Designing a minibinder against a Jiangella DUF4913 protein

A phenylalanine sat on a loop of the target, in a site that mixed nonpolar side chains with many arginines. That target was a DUF4913 domain-containing protein from Jiangella, and its partner was a helical minibinder of 63 residues. All the structures and binding effects described here were computed, and none was measured.

The target sequence: MSPVRWLDDPPVPLLDLDLAALEIAPRARIEPSGLCTAVPVVIGERSARPVRGQLAAWGRPRGERRWAYALVLWPDRREDDHGRLAWTWRWGWCAFDRRQLRRAHRSETVRGGSAYHEGISAAIRRAMPAGVDLTPRFDPTSGVDLPAGTELDGSPGGAP

The starting binder: MSLKELLDKAEKKFEKEVKEGKPNAKIKLDNVRYLKKELEKGKDDEEVKEELEWMFDFFFEDD

Predicted structure:
Amino acid sequence: MSPVRWLDDPPVPLLDLDLAALEIAPRARIEPSGLCTAVPVVIGERSARPVRGQLAAWGRPRGERRWAYALVLWPDRREDDHGRLAWTWRWGWCAFDRRQLRRAHRSETVRGGSAYHEGISAAIRRAMPAGVDLTPRFDPTSGVDLPAGTELDGSPGGAP
Amino acid sequence: MSLKELLDKAEKKFEKEVKEGKPNAKIKLDNVRYLKKELEKGKDDEEVKEELEWMFDFFFEDD
């Protein structure tokens, strides 16, 4: 059996983290239907080969305050045992850094059918450390928000 | 309002959400506290604002 060989380098540096030493905050959810809800991202936008993928979790070393790491997944090309190229889900931990990844706009998201969503759900389960709970749900009433004025008006202060 | 005042308000909001057990509240609080510290160290206000907006984009849900 030949080792797995990826055709391309990752779009960002992947980190070899001691996963047992990380605190993990899952972002992805996997419904009983197999539907995955994670955050669509552009990975390595300023690299030679940016990709569209998903952010599934944040990580930090235990005892640290900063959530410095992100678990990302993207489709990539892999060489099988017979030298054929196949698309499969690739994943890795990278720095959670605005120079390396950002939330994708709706126009940039990959549209996929059920096979795409089932594939990413399986990949997330393989990529996630054991024991991390991926069950829904997110309380709809507690959504994500920032206080008013987050966008700052761009002028010197607001009116008094 | 100033960026510092915005971060102070956000911190109080997310502290309350942590006490209420809301999802992602701890991460949001940790992010705000990190950015407050960066601002106190003298990091440029516009850079802190851009990082705040960037960080929090990952918590919006498009249902």

The phenylalanine was the target's Phe96, and the binder's third helix met it with Trp54 and Phe58. The second helix lay against the target's Trp58 and Trp67. Each candidate was compared with the working design, the best one up to that point.

When the swap of tryptophan 54 to tyrosine was introduced into the starting binder, predicted binding improved. The smaller ring gave up the target's Arg102 but still touched Phe96, Asp97 and Arg98 and hydrogen-bonded to the Leu101 backbone. The pose shifted, trading some third-helix contacts for new ones, including a hydrogen bond from binder Asn31 to the backbone of target Trp67. Tyrosine perhaps let the binder settle better, and it was kept.

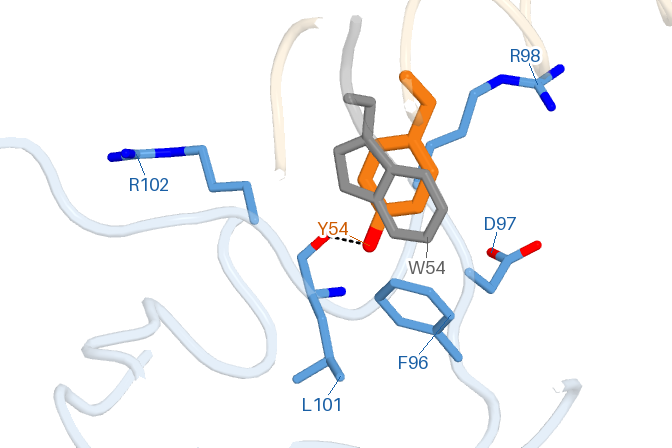
Tryptophan 54 to tyrosine, with the old side chain gray, the new one orange, and target Phe96, Asp97, Arg98, Leu101 and Arg102 blue. Throughout, dashed lines are the polar contacts of just the one model drawn; some don't hold up in repeat predictions, and the text doesn't count them.

Next, asparagine 31 to leucine was examined in the second helix. Predicted binding was greatly diminished. Leucine's side chain could not make the hydrogen bond to target Trp67, and in a shifted pose it found no lasting partner. The site apparently favored a polar amide, so asparagine stayed.

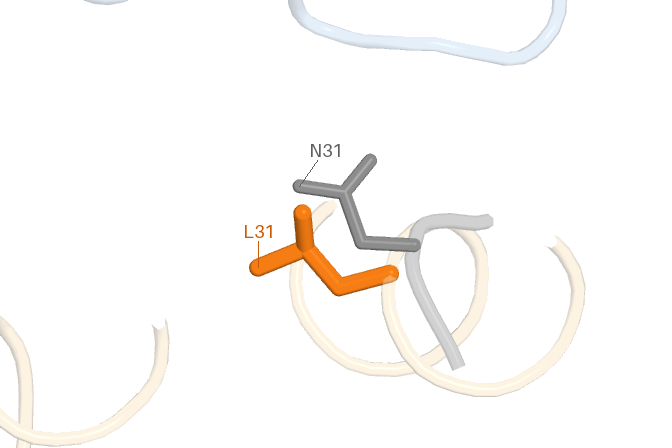
Asparagine 31 to leucine, with the old binder laid onto the new pose.

The modeled complex suggested that lysine 37 to glutamate, together with phenylalanine 56 to tyrosine, tightened binding. On the second helix, Lys37 had made no stable contact, whereas Glu37 lay against target Arg65 and formed a salt bridge. Binder position 56, on the third helix, engaged the target with neither ring. The charge reversal was the likelier explanation, though neither swap was tested alone. Both entered the working design.

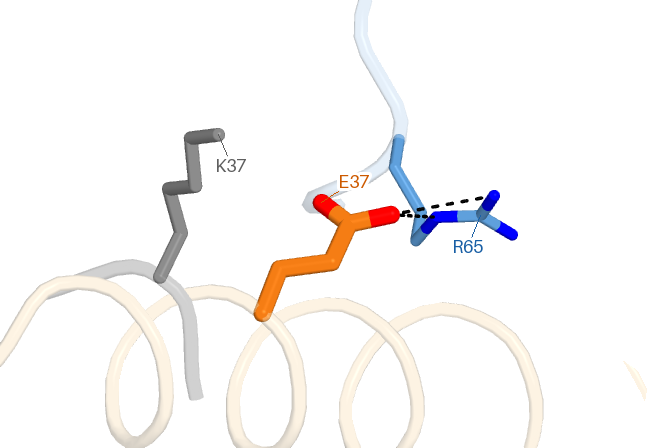
Lysine 37 to glutamate, with target Arg65.

Introduced together into the binder's loops, glycine 21 to glutamine and phenylalanine 59 to tyrosine gave a predicted affinity that was badly compromised. Position 21 lost its backbone hydrogen bond to target Arg137. Tyr59 still touched the target's Trp58 and Phe96, but binder Met55 came away from Phe96. Either swap could have been responsible, and both were dropped.

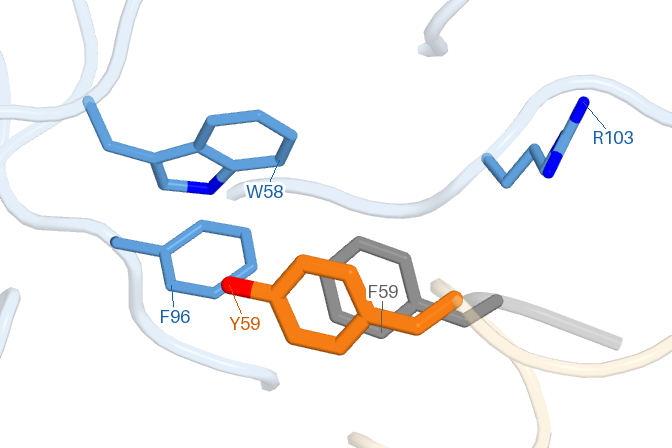
Phenylalanine 59 to tyrosine, with target Trp58, Phe96 and Arg103.

When lysine 13 to arginine was introduced into the first helix, predicted binding was essentially unchanged. The charge was the same, and neither side chain held on to the target. The working design kept its lysine.

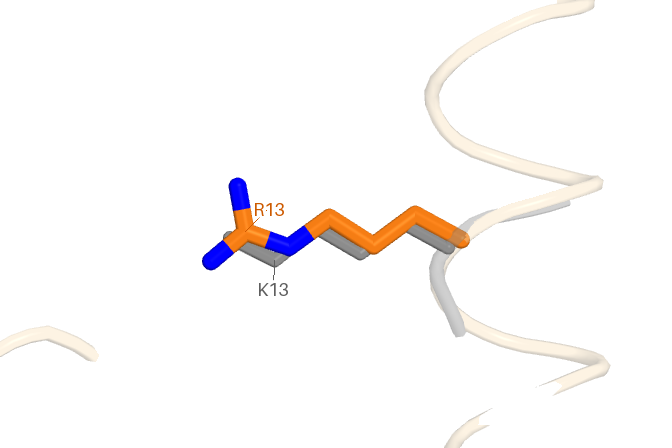
Lysine 13 to arginine on the binder.

The next candidate changed phenylalanine 58 to methionine. Computed binding fell sharply. The ring had reached Val39, Val41 and Leu55, a nonpolar patch on the target's strands. Methionine lost that patch, although it retained the target's Phe96, Arg102 and Arg103. A slim, flexible chain probably could not cover the same surface as a broad ring, and the swap was discarded.

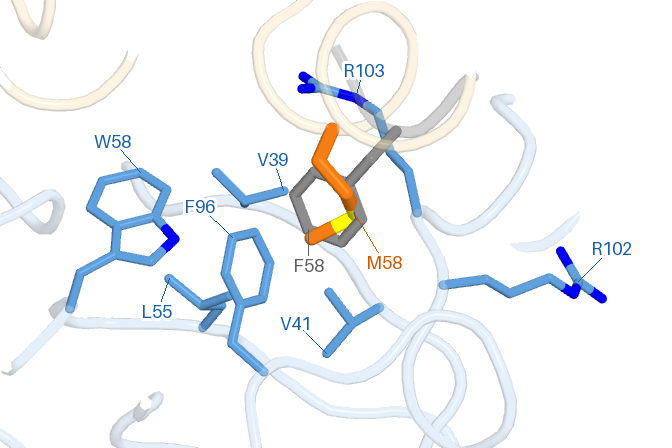
Phenylalanine 58 to methionine, with target Val39, Val41, Leu55, Trp58, Phe96, Arg102 and Arg103.

The modeled complex suggested that glutamate 37 to aspartate made little difference to binding. The shorter acid no longer rested along target Arg65 but preserved the salt bridge, which implied that charge mattered more here than length. Glu37 remained.

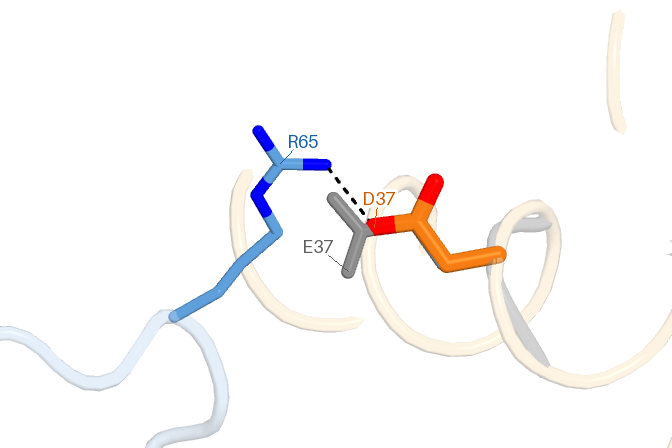
Glutamate 37 to aspartate, with target Arg65.

Introduced into the loop after the third helix, phenylalanine 59 to isoleucine gave a much lower predicted affinity. Phenylalanine had nestled against the target's Trp58 and Phe96, while isoleucine maintained neither contact. The shorter, branched side chain seemed to lack the reach and flat face those aromatic neighbors favored, and it was not kept.

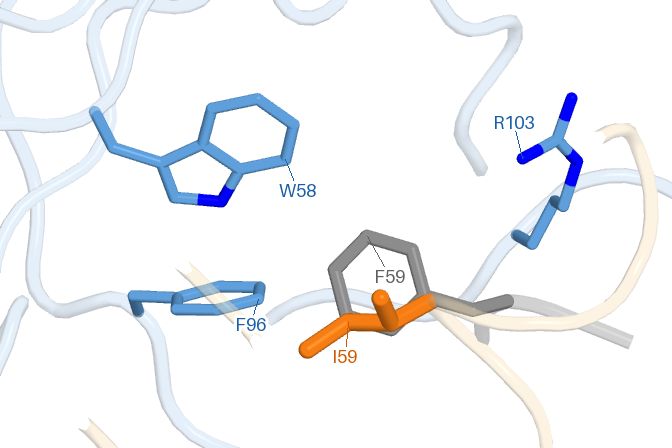
Phenylalanine 59 to isoleucine, with target Trp58, Phe96 and Arg103.

When glutamate 51 to tyrosine was introduced into the third helix, predicted binding stayed about level. Salt bridges to the target's Arg66 and Arg98 gave way to a hydrogen bond with its Phe96 backbone and contact with Asp97. As the pose shifted, binder Asp57 replaced Glu50 as a partner for target Arg98, and binder Met55 left Phe96. Gains and losses seemed to cancel, and the working design stood.

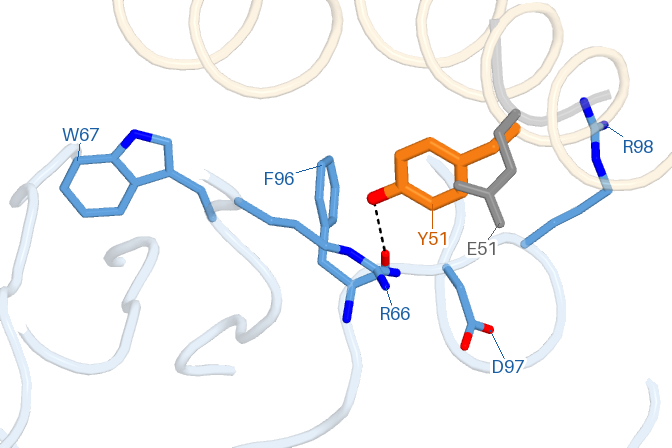
Glutamate 51 to tyrosine, with target Arg66, Trp67, Phe96, Asp97 and Arg98.

Then glycine 21 to isoleucine was examined. Modeled binding was greatly diminished. As with glutamine, the backbone hydrogen bond to target Arg137 disappeared, this time with no second swap involved. Glycine allows backbone angles that other residues resist, and this binder loop may have needed them. Gly21 was retained.

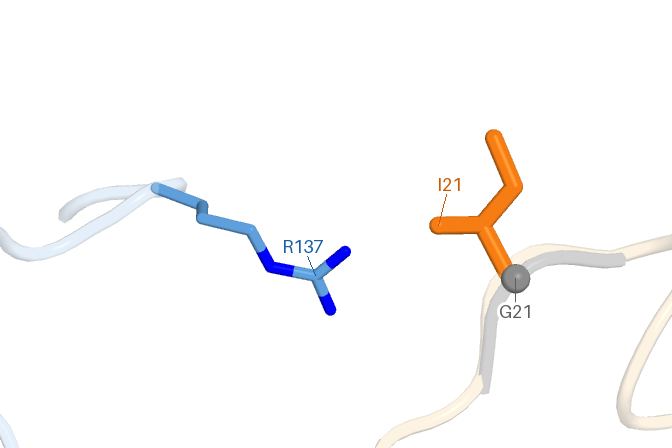
Glycine 21 to isoleucine, with target Arg137.

The modeled complex suggested that arginine 33 to phenylalanine, combined with phenylalanine 58 to glutamine, loosened binding considerably. On the second helix, Phe33 kept contact with target Arg65 and removed a close approach of positive charges. Gln58, however, lost all the ring's packing and held only a hydrogen bond to the backbone of target Arg103, in a shifted pose. The methionine result pointed to position 58 as the likely cause, leaving the effect of Phe33 unknown. Neither swap went forward.

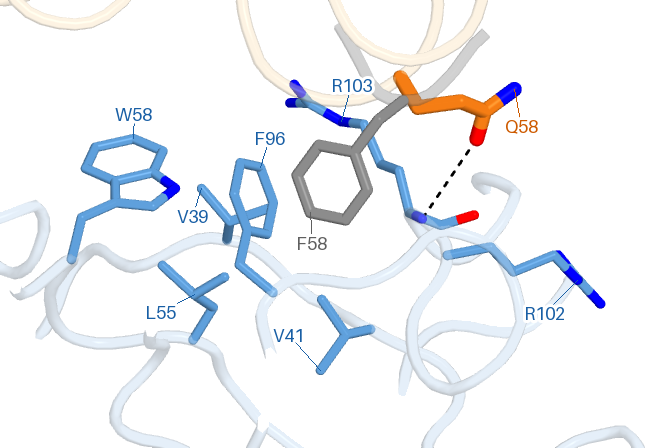
Phenylalanine 58 to glutamine, with target Val39, Val41, Leu55, Trp58, Phe96, Arg102 and Arg103.

Introduced into the binder, asparagine 31 to isoleucine gave a severely compromised predicted affinity. The hydrogen bond to target Trp67 vanished, the pose moved, and isoleucine only grazed Phe96. Both nonpolar replacements had now fared alike, supporting the idea that the amide helped position the second helix. Asn31 stayed.

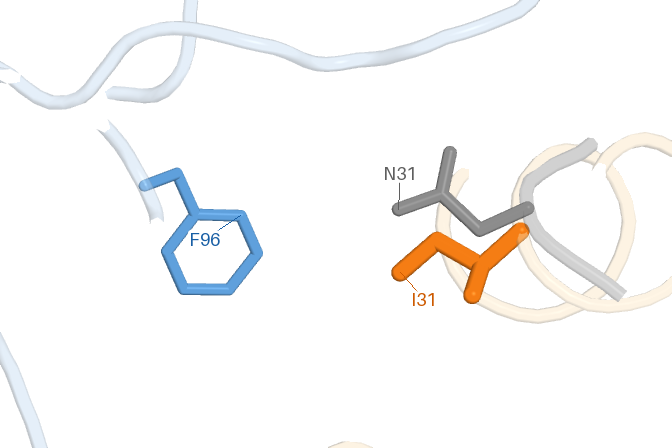
Asparagine 31 to isoleucine, with target Phe96 and the old binder laid onto the new pose.

When glutamate 61 to aspartate was introduced into the binder's tail, expected binding hardly changed. Glutamate had only brushed the target's Arg103 and Arg106, so presumably little was lost when aspartate fell short of them. The swap was not adopted.

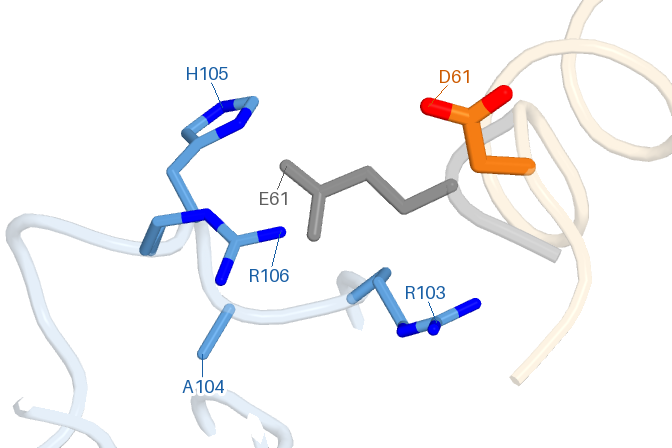
Glutamate 61 to aspartate, with target Arg103, Ala104, His105 and Arg106.

Next door, phenylalanine 60 to proline was examined. Predicted binding was enhanced. The phenylalanine had no settled contact in the working design, whereas proline rested against target Arg103. Binder Asp62 lost its salt bridge to that arginine, and binder Asn24 lost touch with target Trp58. The new packing, perhaps helped by proline stiffening the tail, apparently outweighed those losses. Pro60 joined the working design.

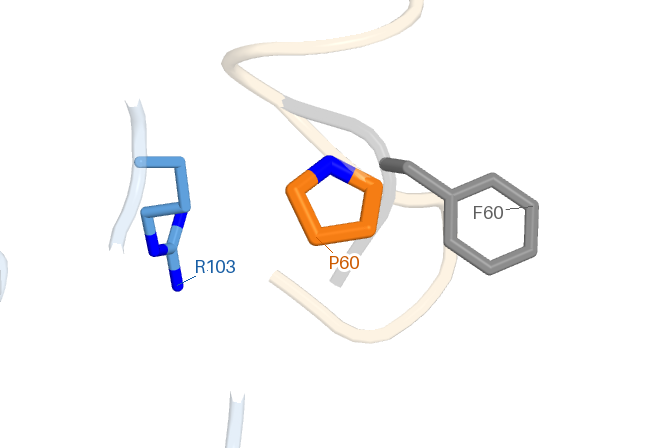
Phenylalanine 60 to proline, with target Arg103.

The modeled complex suggested that tyrosine 54 to lysine, with aspartate 63 to serine, loosened binding. The binder took a different pose, in which Lys54 hydrogen-bonded to the backbone of target Leu85, abandoning tyrosine's contacts with Phe96, Asp97, Arg98 and Leu101. At the binder's tip, Ser63 lost the salt bridge to target Arg103. Both swaps made the binder more positive against an arginine-rich site, so either might have hurt. Neither was kept.

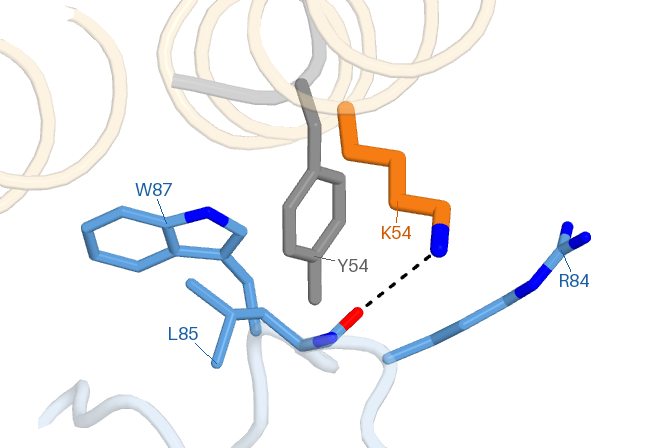
Tyrosine 54 to lysine, with target Arg84, Leu85 and Trp87 and the old binder laid onto the new pose.

Introduced into the second helix, tyrosine 34 to phenylalanine gave a predicted affinity that was roughly conserved. Either ring lay against the target's Arg65 and Arg66, so the hydroxyl appeared dispensable. The working design kept Tyr34.

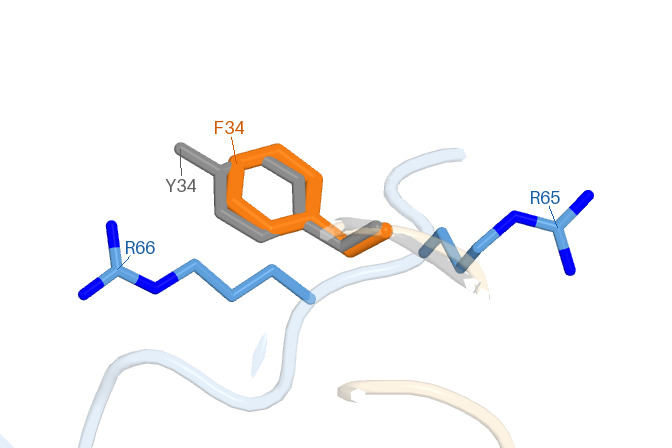
Tyrosine 34 to phenylalanine, with target Arg65 and Arg66.

When glutamate 47 to lysine was introduced into the third helix, predicted binding was left essentially unchanged. Glutamate had only skimmed target Arg98, and lysine found no regular partner. Nearby, binder Glu51 moved its salt bridge from the target's Arg98 to Arg66. Position 47 was probably too peripheral for its charge to matter much, and the swap was set aside.

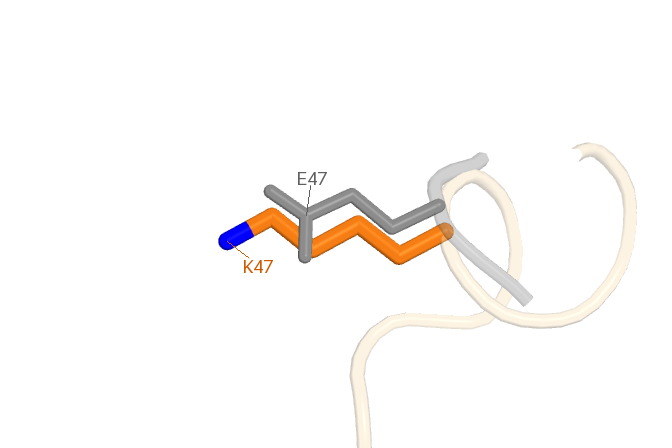
Glutamate 47 to lysine on the binder.

The best design overall thus carried tryptophan 54 to tyrosine, lysine 37 to glutamate, phenylalanine 56 to tyrosine and phenylalanine 60 to proline. It was predicted to bind far better than the starting binder, and its interface was modeled with confidence.

Its sequence: MSLKELLDKAEKKFEKEVKEGKPNAKIKLDNVRYLKEELEKGKDDEEVKEELEYMYDFFPEDD

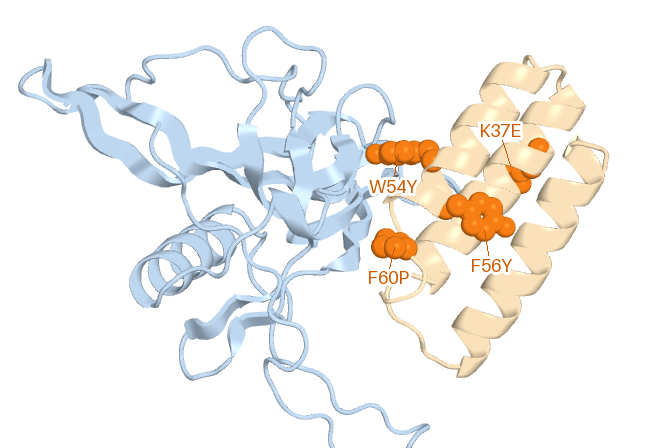
The final complex, with the target pale blue, the binder pale orange, and side chains that differ from the start as orange spheres.

What, then, did this target want? The predictions favored an aromatic cluster around its Phe96. The binder supplied Phe58 to reach the nonpolar strand patch, Phe59 to meet target Trp58, and Tyr54, preferred over tryptophan, to hydrogen-bond to the backbone of target Leu101. On the second helix they favored the amide of Asn31 against the backbone of target Trp67. Binder Ile27 and Asp30 also met that tryptophan, though neither was varied.

Around this core, the favored designs paired acids with arginines: binder Asp30 with target Arg60, either acid at position 37 with Arg65, Glu50 and Glu51 with Arg98, and Asp63 with Arg103. Not every pair seemed essential, since Glu51 could be replaced. Tyrosine and phenylalanine served about equally at binder position 34, and the loops did best with Gly21 and Pro60. The predictions argued against giving up the rings at 58 or 59, making 31 nonpolar, adding bulk at 21 and, less certainly, placing a positive charge at 54.